Interviewer: The target is a DUF2147 domain-containing protein from Bacteroidota: MKKSILLAIALLLGGNLMAQNADGILGVWWNEEKDGKVEVYKVGNEYRGRVVYVKNNTNPDGTSPKKDNENPDAKLRSRVIQGTTILNGLKYDAEDKEWAGGTIYDTKSGNTYDCYAYLQKDGTLYFKGYLLGMRFIGRSTTWTRAN

The starting binder is: MDELLRKFDLLIEHIEKYPESVNLVEDSYRQMDEHSLEVFSEKYSGEELENLLKQAREKIKRIREIYDEYLARKAQQ

Designer: Every structure and binding outcome here is predicted from a modelled interface, not measured.

Interviewer: What does the binder substitution I15L do in helix 1?

Designer: The starting design, our template, has no reliable pose, so Ile15 has no assignable partners. The mutant ranks lower. It also lacks a clear pose, leaving the drop unexplained.

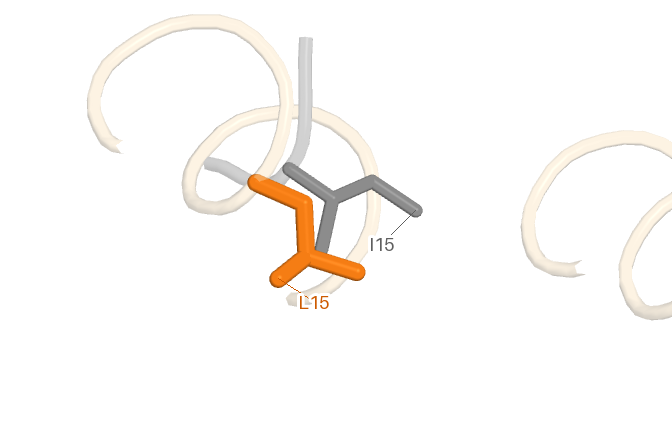
I15L, with no target residue near enough to draw; close-ups show old side chains in gray, new ones in orange and target residues in blue. Only one of the repeated predictions is pictured each time, with dashes for its possible hydrogen bonds; the text goes by what most predictions agree on, which may be fewer bonds.

Interviewer: And Q31V, in helix 2?

Designer: Gln31's partners are likewise unknown. The ranking is essentially unchanged. Trading an amide for a small hydrophobic group settles no pose, and the template stays.

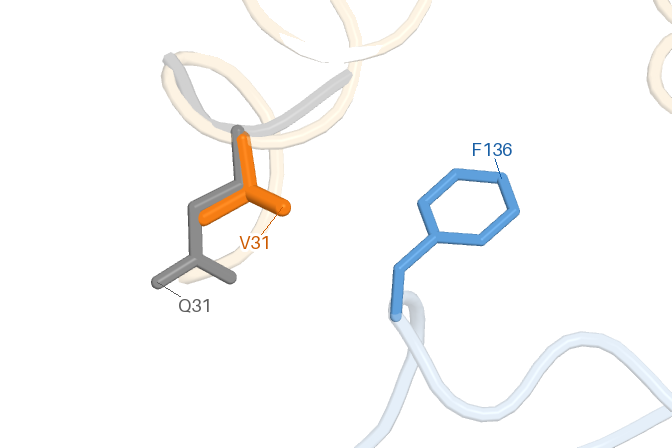
Q31V beside target Phe136.

Interviewer: What about F8I, in helix 1?

Designer: This removes an aromatic ring with no established contacts. The predicted effect is negative. The binder's placement remains uncertain, so contacts cannot say why.

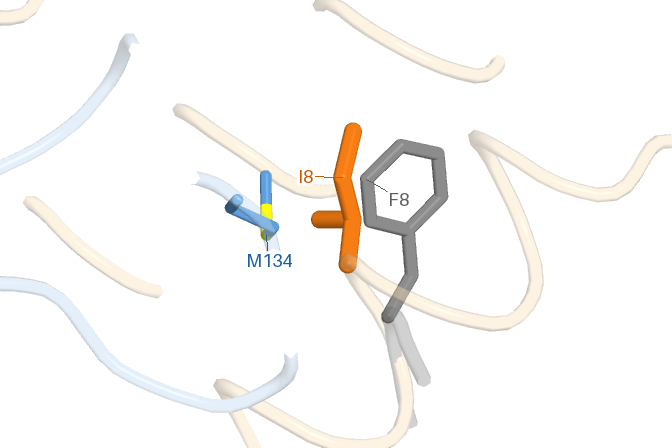
F8I beside target Met134.

Interviewer: Suppose L10I and L11A in helix 1 join Y18H and N23D in the following loop.

Designer: None of the old residues has a defined partner. This mutant ranks far higher and becomes the template. A pose emerges in which Ile10 rests against target Leu132, while Ala11 grazes it. His18 hydrogen-bonds to target Asn111, and Asp23 lies against target Arg139 while its backbone bonds to that of target Gly138. Hydrophobic packing and polar anchoring probably cooperate, though this mutant cannot separate their contributions.

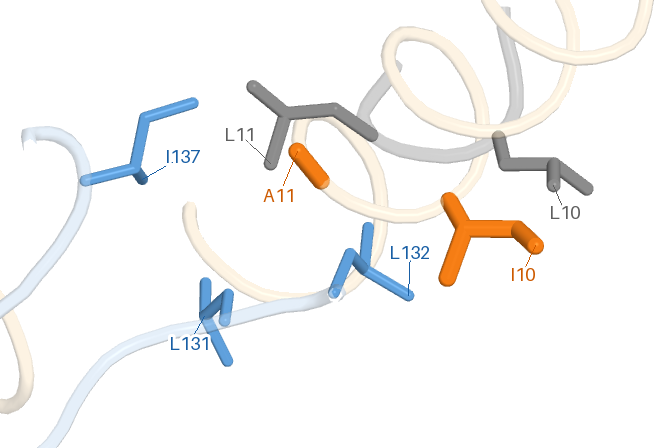
L11A and L10I with target Leu131, Leu132 and Ile137.

Interviewer: How do S21A, D27E and S28D fare?

Designer: Loop residue Ser21 sits against target Tyr113. In helix 2, Asp27 has no lasting partner and Ser28 brushes target Phe136. The mutant ranks far lower. It adopts a different pose, with Ala21 and Glu27 unengaged and Asp28 skimming target Gly138 and Ser140. Losing Ser21's contact may contribute.

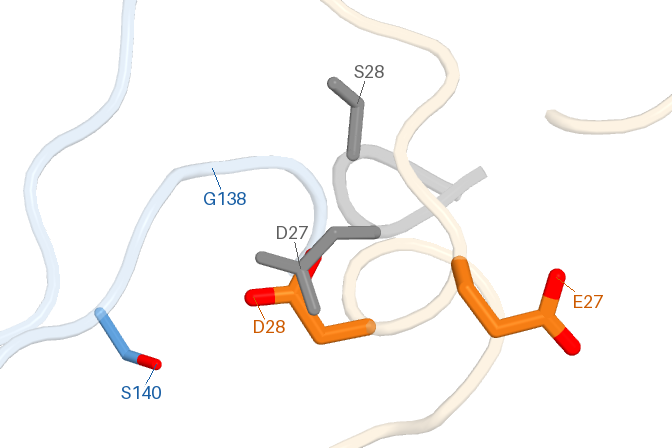
S28D and D27E with target Gly138 and Ser140.

Interviewer: And S21A with R30K and Q31E?

Designer: Ser21 meets target Tyr113; on helix 2, Gln31 meets target Phe136 and Arg30 has no stable contact. Binding is predicted to diminish sharply. No dependable pose remains. S21A is again a suspect, as is placing a charge beside a phenyl ring.

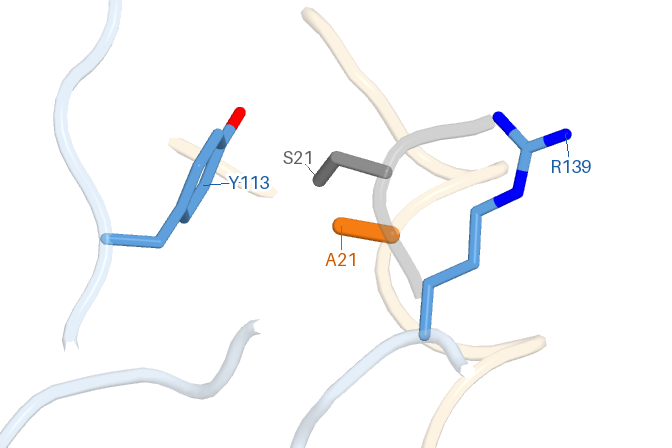
S21A with target Tyr113 and Arg139.

Interviewer: What about I10V, A11P, E20D and S28D?

Designer: Ile10 and, faintly, Ala11 touch target Leu132. Glu20's backbone in the loop bonds to target Arg139, and Ser28 grazes target Phe136. The predicted effect is strongly negative, with no clear pose. Proline may disrupt helix 1, but its effect is not isolated.

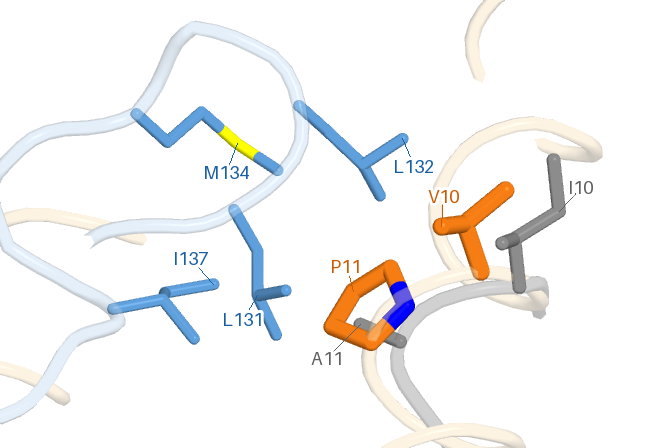
A11P and I10V with target Leu131, Leu132, Met134 and Ile137.

Interviewer: What does D23N do alone?

Designer: Asp23 pairs backbones with target Gly138 and leans on target Arg139. The reversion ranks far lower, and the pose becomes uncertain. Asparagine is similar in size and could make the same backbone bond, so the negative charge near that arginine probably matters.

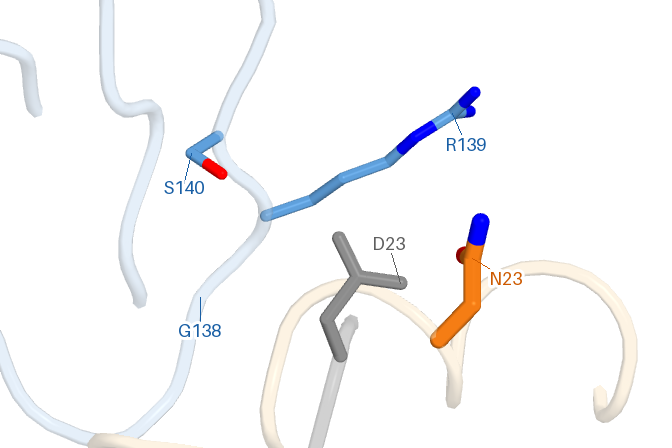
D23N with target Gly138, Arg139 and Ser140.

Interviewer: How about S21M, S28W and Q31N?

Designer: Ser21 contacts target Tyr113, while Gln31 and, lightly, Ser28 contact target Phe136. By the model, this mutant is much less likely to bind. It has no settled placement, perhaps because bulky replacements for the serines crowd the interface.

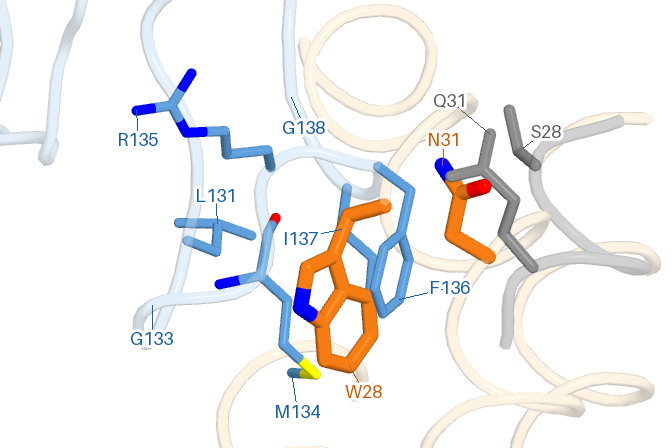
S28W and Q31N with target residues including Met134, Phe136 and Ile137.

Interviewer: And E20Q, V22S, S28Q and Q31V?

Designer: Glu20's backbone bonds to target Arg139, and loop residue Val22 nestles against target Ile137 and Gly138. Ser28 and Gln31 face target Phe136. The ranking falls steeply, and no reliable pose survives. Serine may forfeit Val22's hydrophobic packing, though the other substitutions could share the blame.

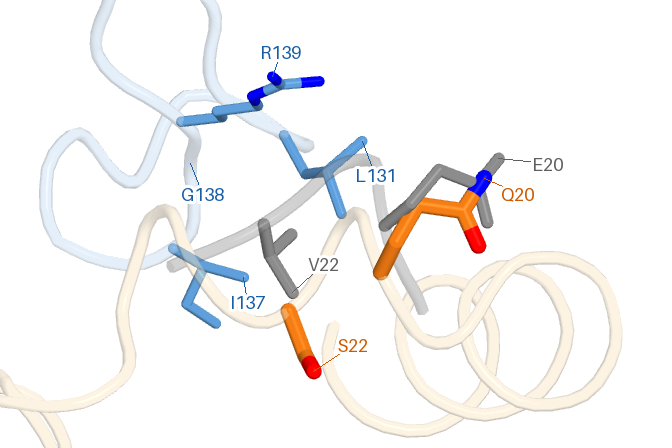
V22S and E20Q with target Leu131, Ile137, Gly138 and Arg139.

Interviewer: What follows from H18F, E20G, Q31L and F40L?

Designer: His18 and Glu20 hydrogen-bond to target Asn111 and Arg139, respectively. Gln31 touches target Phe136, while Phe40, further along helix 2, has no steady partner. Predicted binding drops greatly, without a convincing pose. Phenylalanine cannot supply histidine's side-chain hydrogen bond, and glycine may loosen the loop.

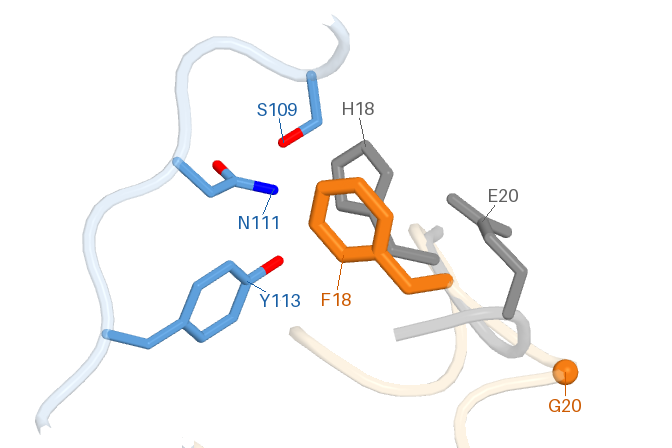
H18F and E20G with target Ser109, Asn111 and Tyr113.

Interviewer: What about I10V, A11L, S21D and M32R?

Designer: Ile10 and Ala11 adjoin target Leu132, Ser21 meets target Tyr113, and Met32 in helix 2 lies against target Phe136 and Ile137. The mutant ranks far lower. Its pose is unresolved; arginine's charge plausibly suits that hydrophobic patch poorly, but Ser21 is lost too.

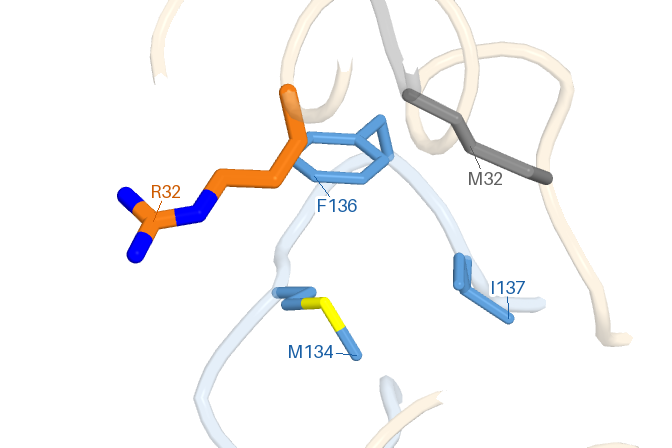
M32R with target Met134, Phe136 and Ile137.

Interviewer: And I10L, H18Y, D23V and R30K?

Designer: Ile10 engages target Leu132, His18 target Asn111, and Asp23 target Gly138 and Arg139; Arg30 is unengaged. The predicted effect is heavily negative, leaving no trustworthy pose. Given D23N, losing the aspartate's charge could be enough.

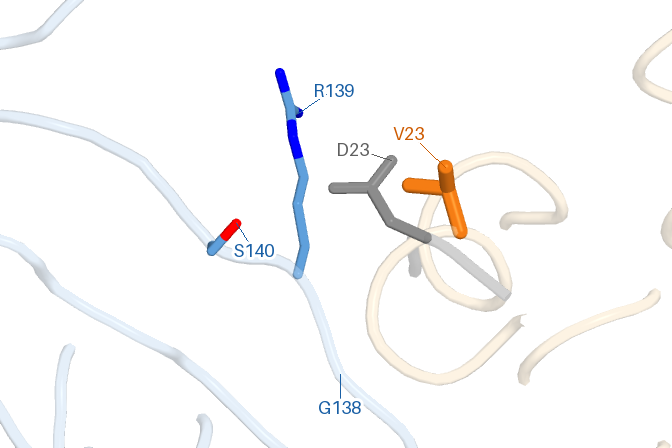
D23V with target Gly138, Arg139 and Ser140.

Interviewer: What does F8Y do?

Designer: Phe8 only skims target Met134 and Ile137. This substitution is predicted to boost binding and enters the template. Tyr8 packs against target Phe136 and Ile137. No hydrogen bond to the target appears for its hydroxyl, so a better-seated ring is the likelier reason.

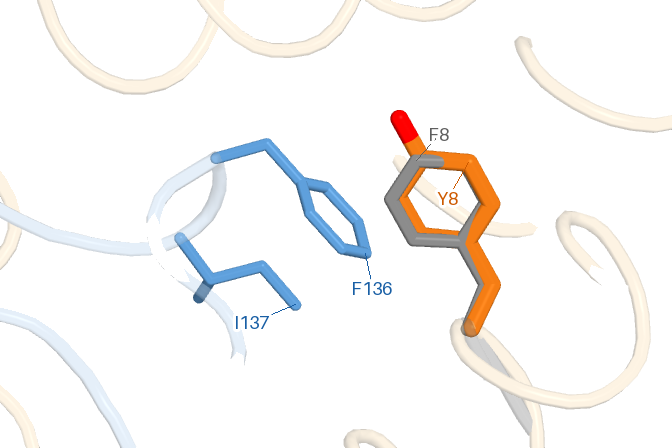
F8Y with target Phe136 and Ile137.

Interviewer: And S21A by itself?

Designer: In this template, Ser21 lightly touches target Tyr113 and Leu131. The mutant ranks far lower. The pose shifts, Ala21 holds no contact, and Asp23 stops packing against target Arg139. Binder Leu24 moves from target Ile137 to target Tyr113, Tyr130 and Leu131. Serine's small, uncharged hydroxyl group may help position the loop, consistent with the losses in mutants carrying methionine or aspartate here.

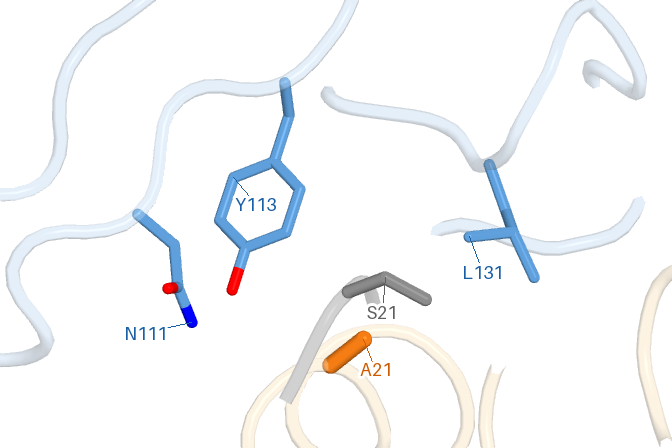
S21A with target Asn111, Tyr113 and Leu131.

Interviewer: How do Y8E, I15Y, E20L and S21M fare?

Designer: Tyr8 rests on target Phe136 and Ile137, and Ile15 on target Leu131. Glu20's backbone now bonds to target Asn111, while Ser21 brushes target Tyr113 and Leu131. Binding becomes much less likely by the model, with no definite pose. A charge replacing the ring, or the loss of Ser21, could explain it.

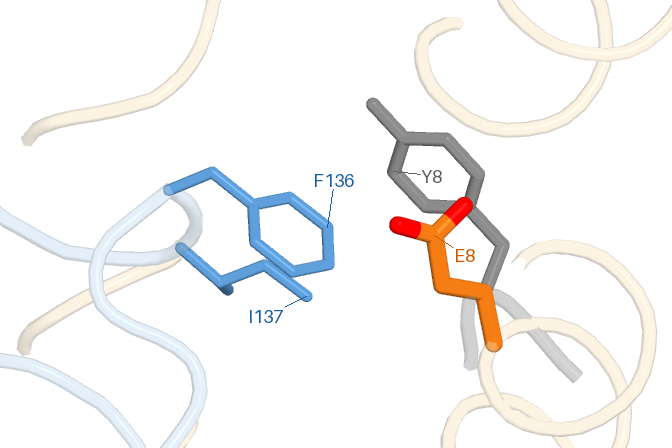
Y8E with target Phe136 and Ile137.

Interviewer: What about S28D, Q31F and F40L?

Designer: Ser28 now hydrogen-bonds to the backbone of target Gly138, and Gln31 to target Lys128 and Ser140. Phe40 remains unengaged. The mutant ranks higher and becomes the template. Asp28 and Phe31 both press against target Phe136, while Leu40 finds no steady partner. Elsewhere, Asp23 gains hydrogen bonds to target Ser140, and Leu24 leaves target Ile137. Aromatic packing and the new loop bonds may outweigh the lost contacts, but no single substitution can take the credit.

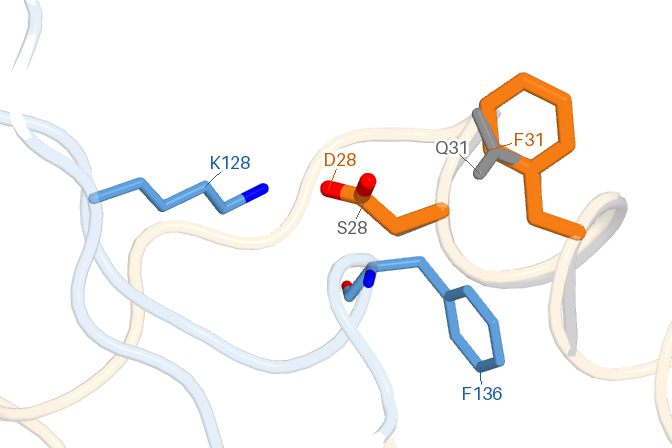
Q31F and S28D with target Lys128 and Phe136.

Interviewer: Which design is best overall?

Designer: This latest template ranks far above the start and has a confidently predicted interface. It carries F8Y, L10I, L11A, Y18H, N23D, S28D, Q31F and F40L: MDELLRKYDIAIEHIEKHPESVDLVEDDYRFMDEHSLEVLSEKYSGEELENLLKQAREKIKRIREIYDEYLARKAQQ

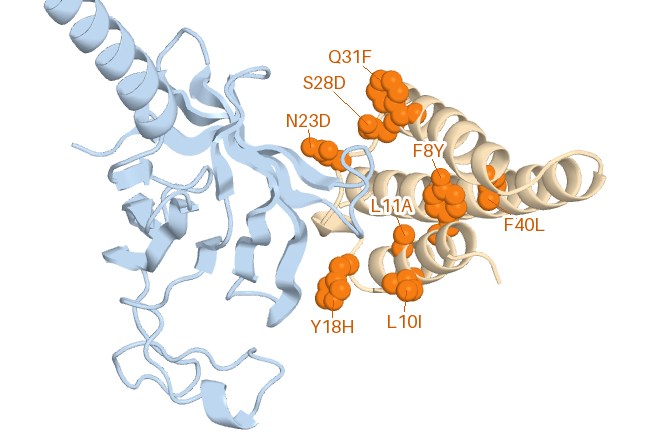
The final complex, with the target pale blue, the binder pale orange and side chains that differ from the start as orange spheres.

Interviewer: What does this target want from a binder?

Designer: The predictions favor nonpolar and aromatic packing around the target's hydrophobic loop. From helix 1, Tyr8 covers target Met134 and Ile137, Lys7 and Ile10 meet target Leu132, and His14 touches target Leu131 while hydrogen-bonding to target Tyr113. From helix 2, Asp28, Phe31, Met32 and His35 gather around target Phe136.

In the binder's loop, they favor a hydrogen-bonding His18 by target Asn111, a hydrophobic Val22 by target Ile137, a small hydroxyl-bearing Ser21 by target Tyr113, and a negative Asp23 by target Arg139 and Ser140. Single substitutions best support Tyr8, Ser21 and Asp23, so avoid replacing those. Less certainly, because the evidence comes from combined substitutions, the predictions disfavor charge at binder positions 8 and 32, proline in helix 1 and bulk at position 28.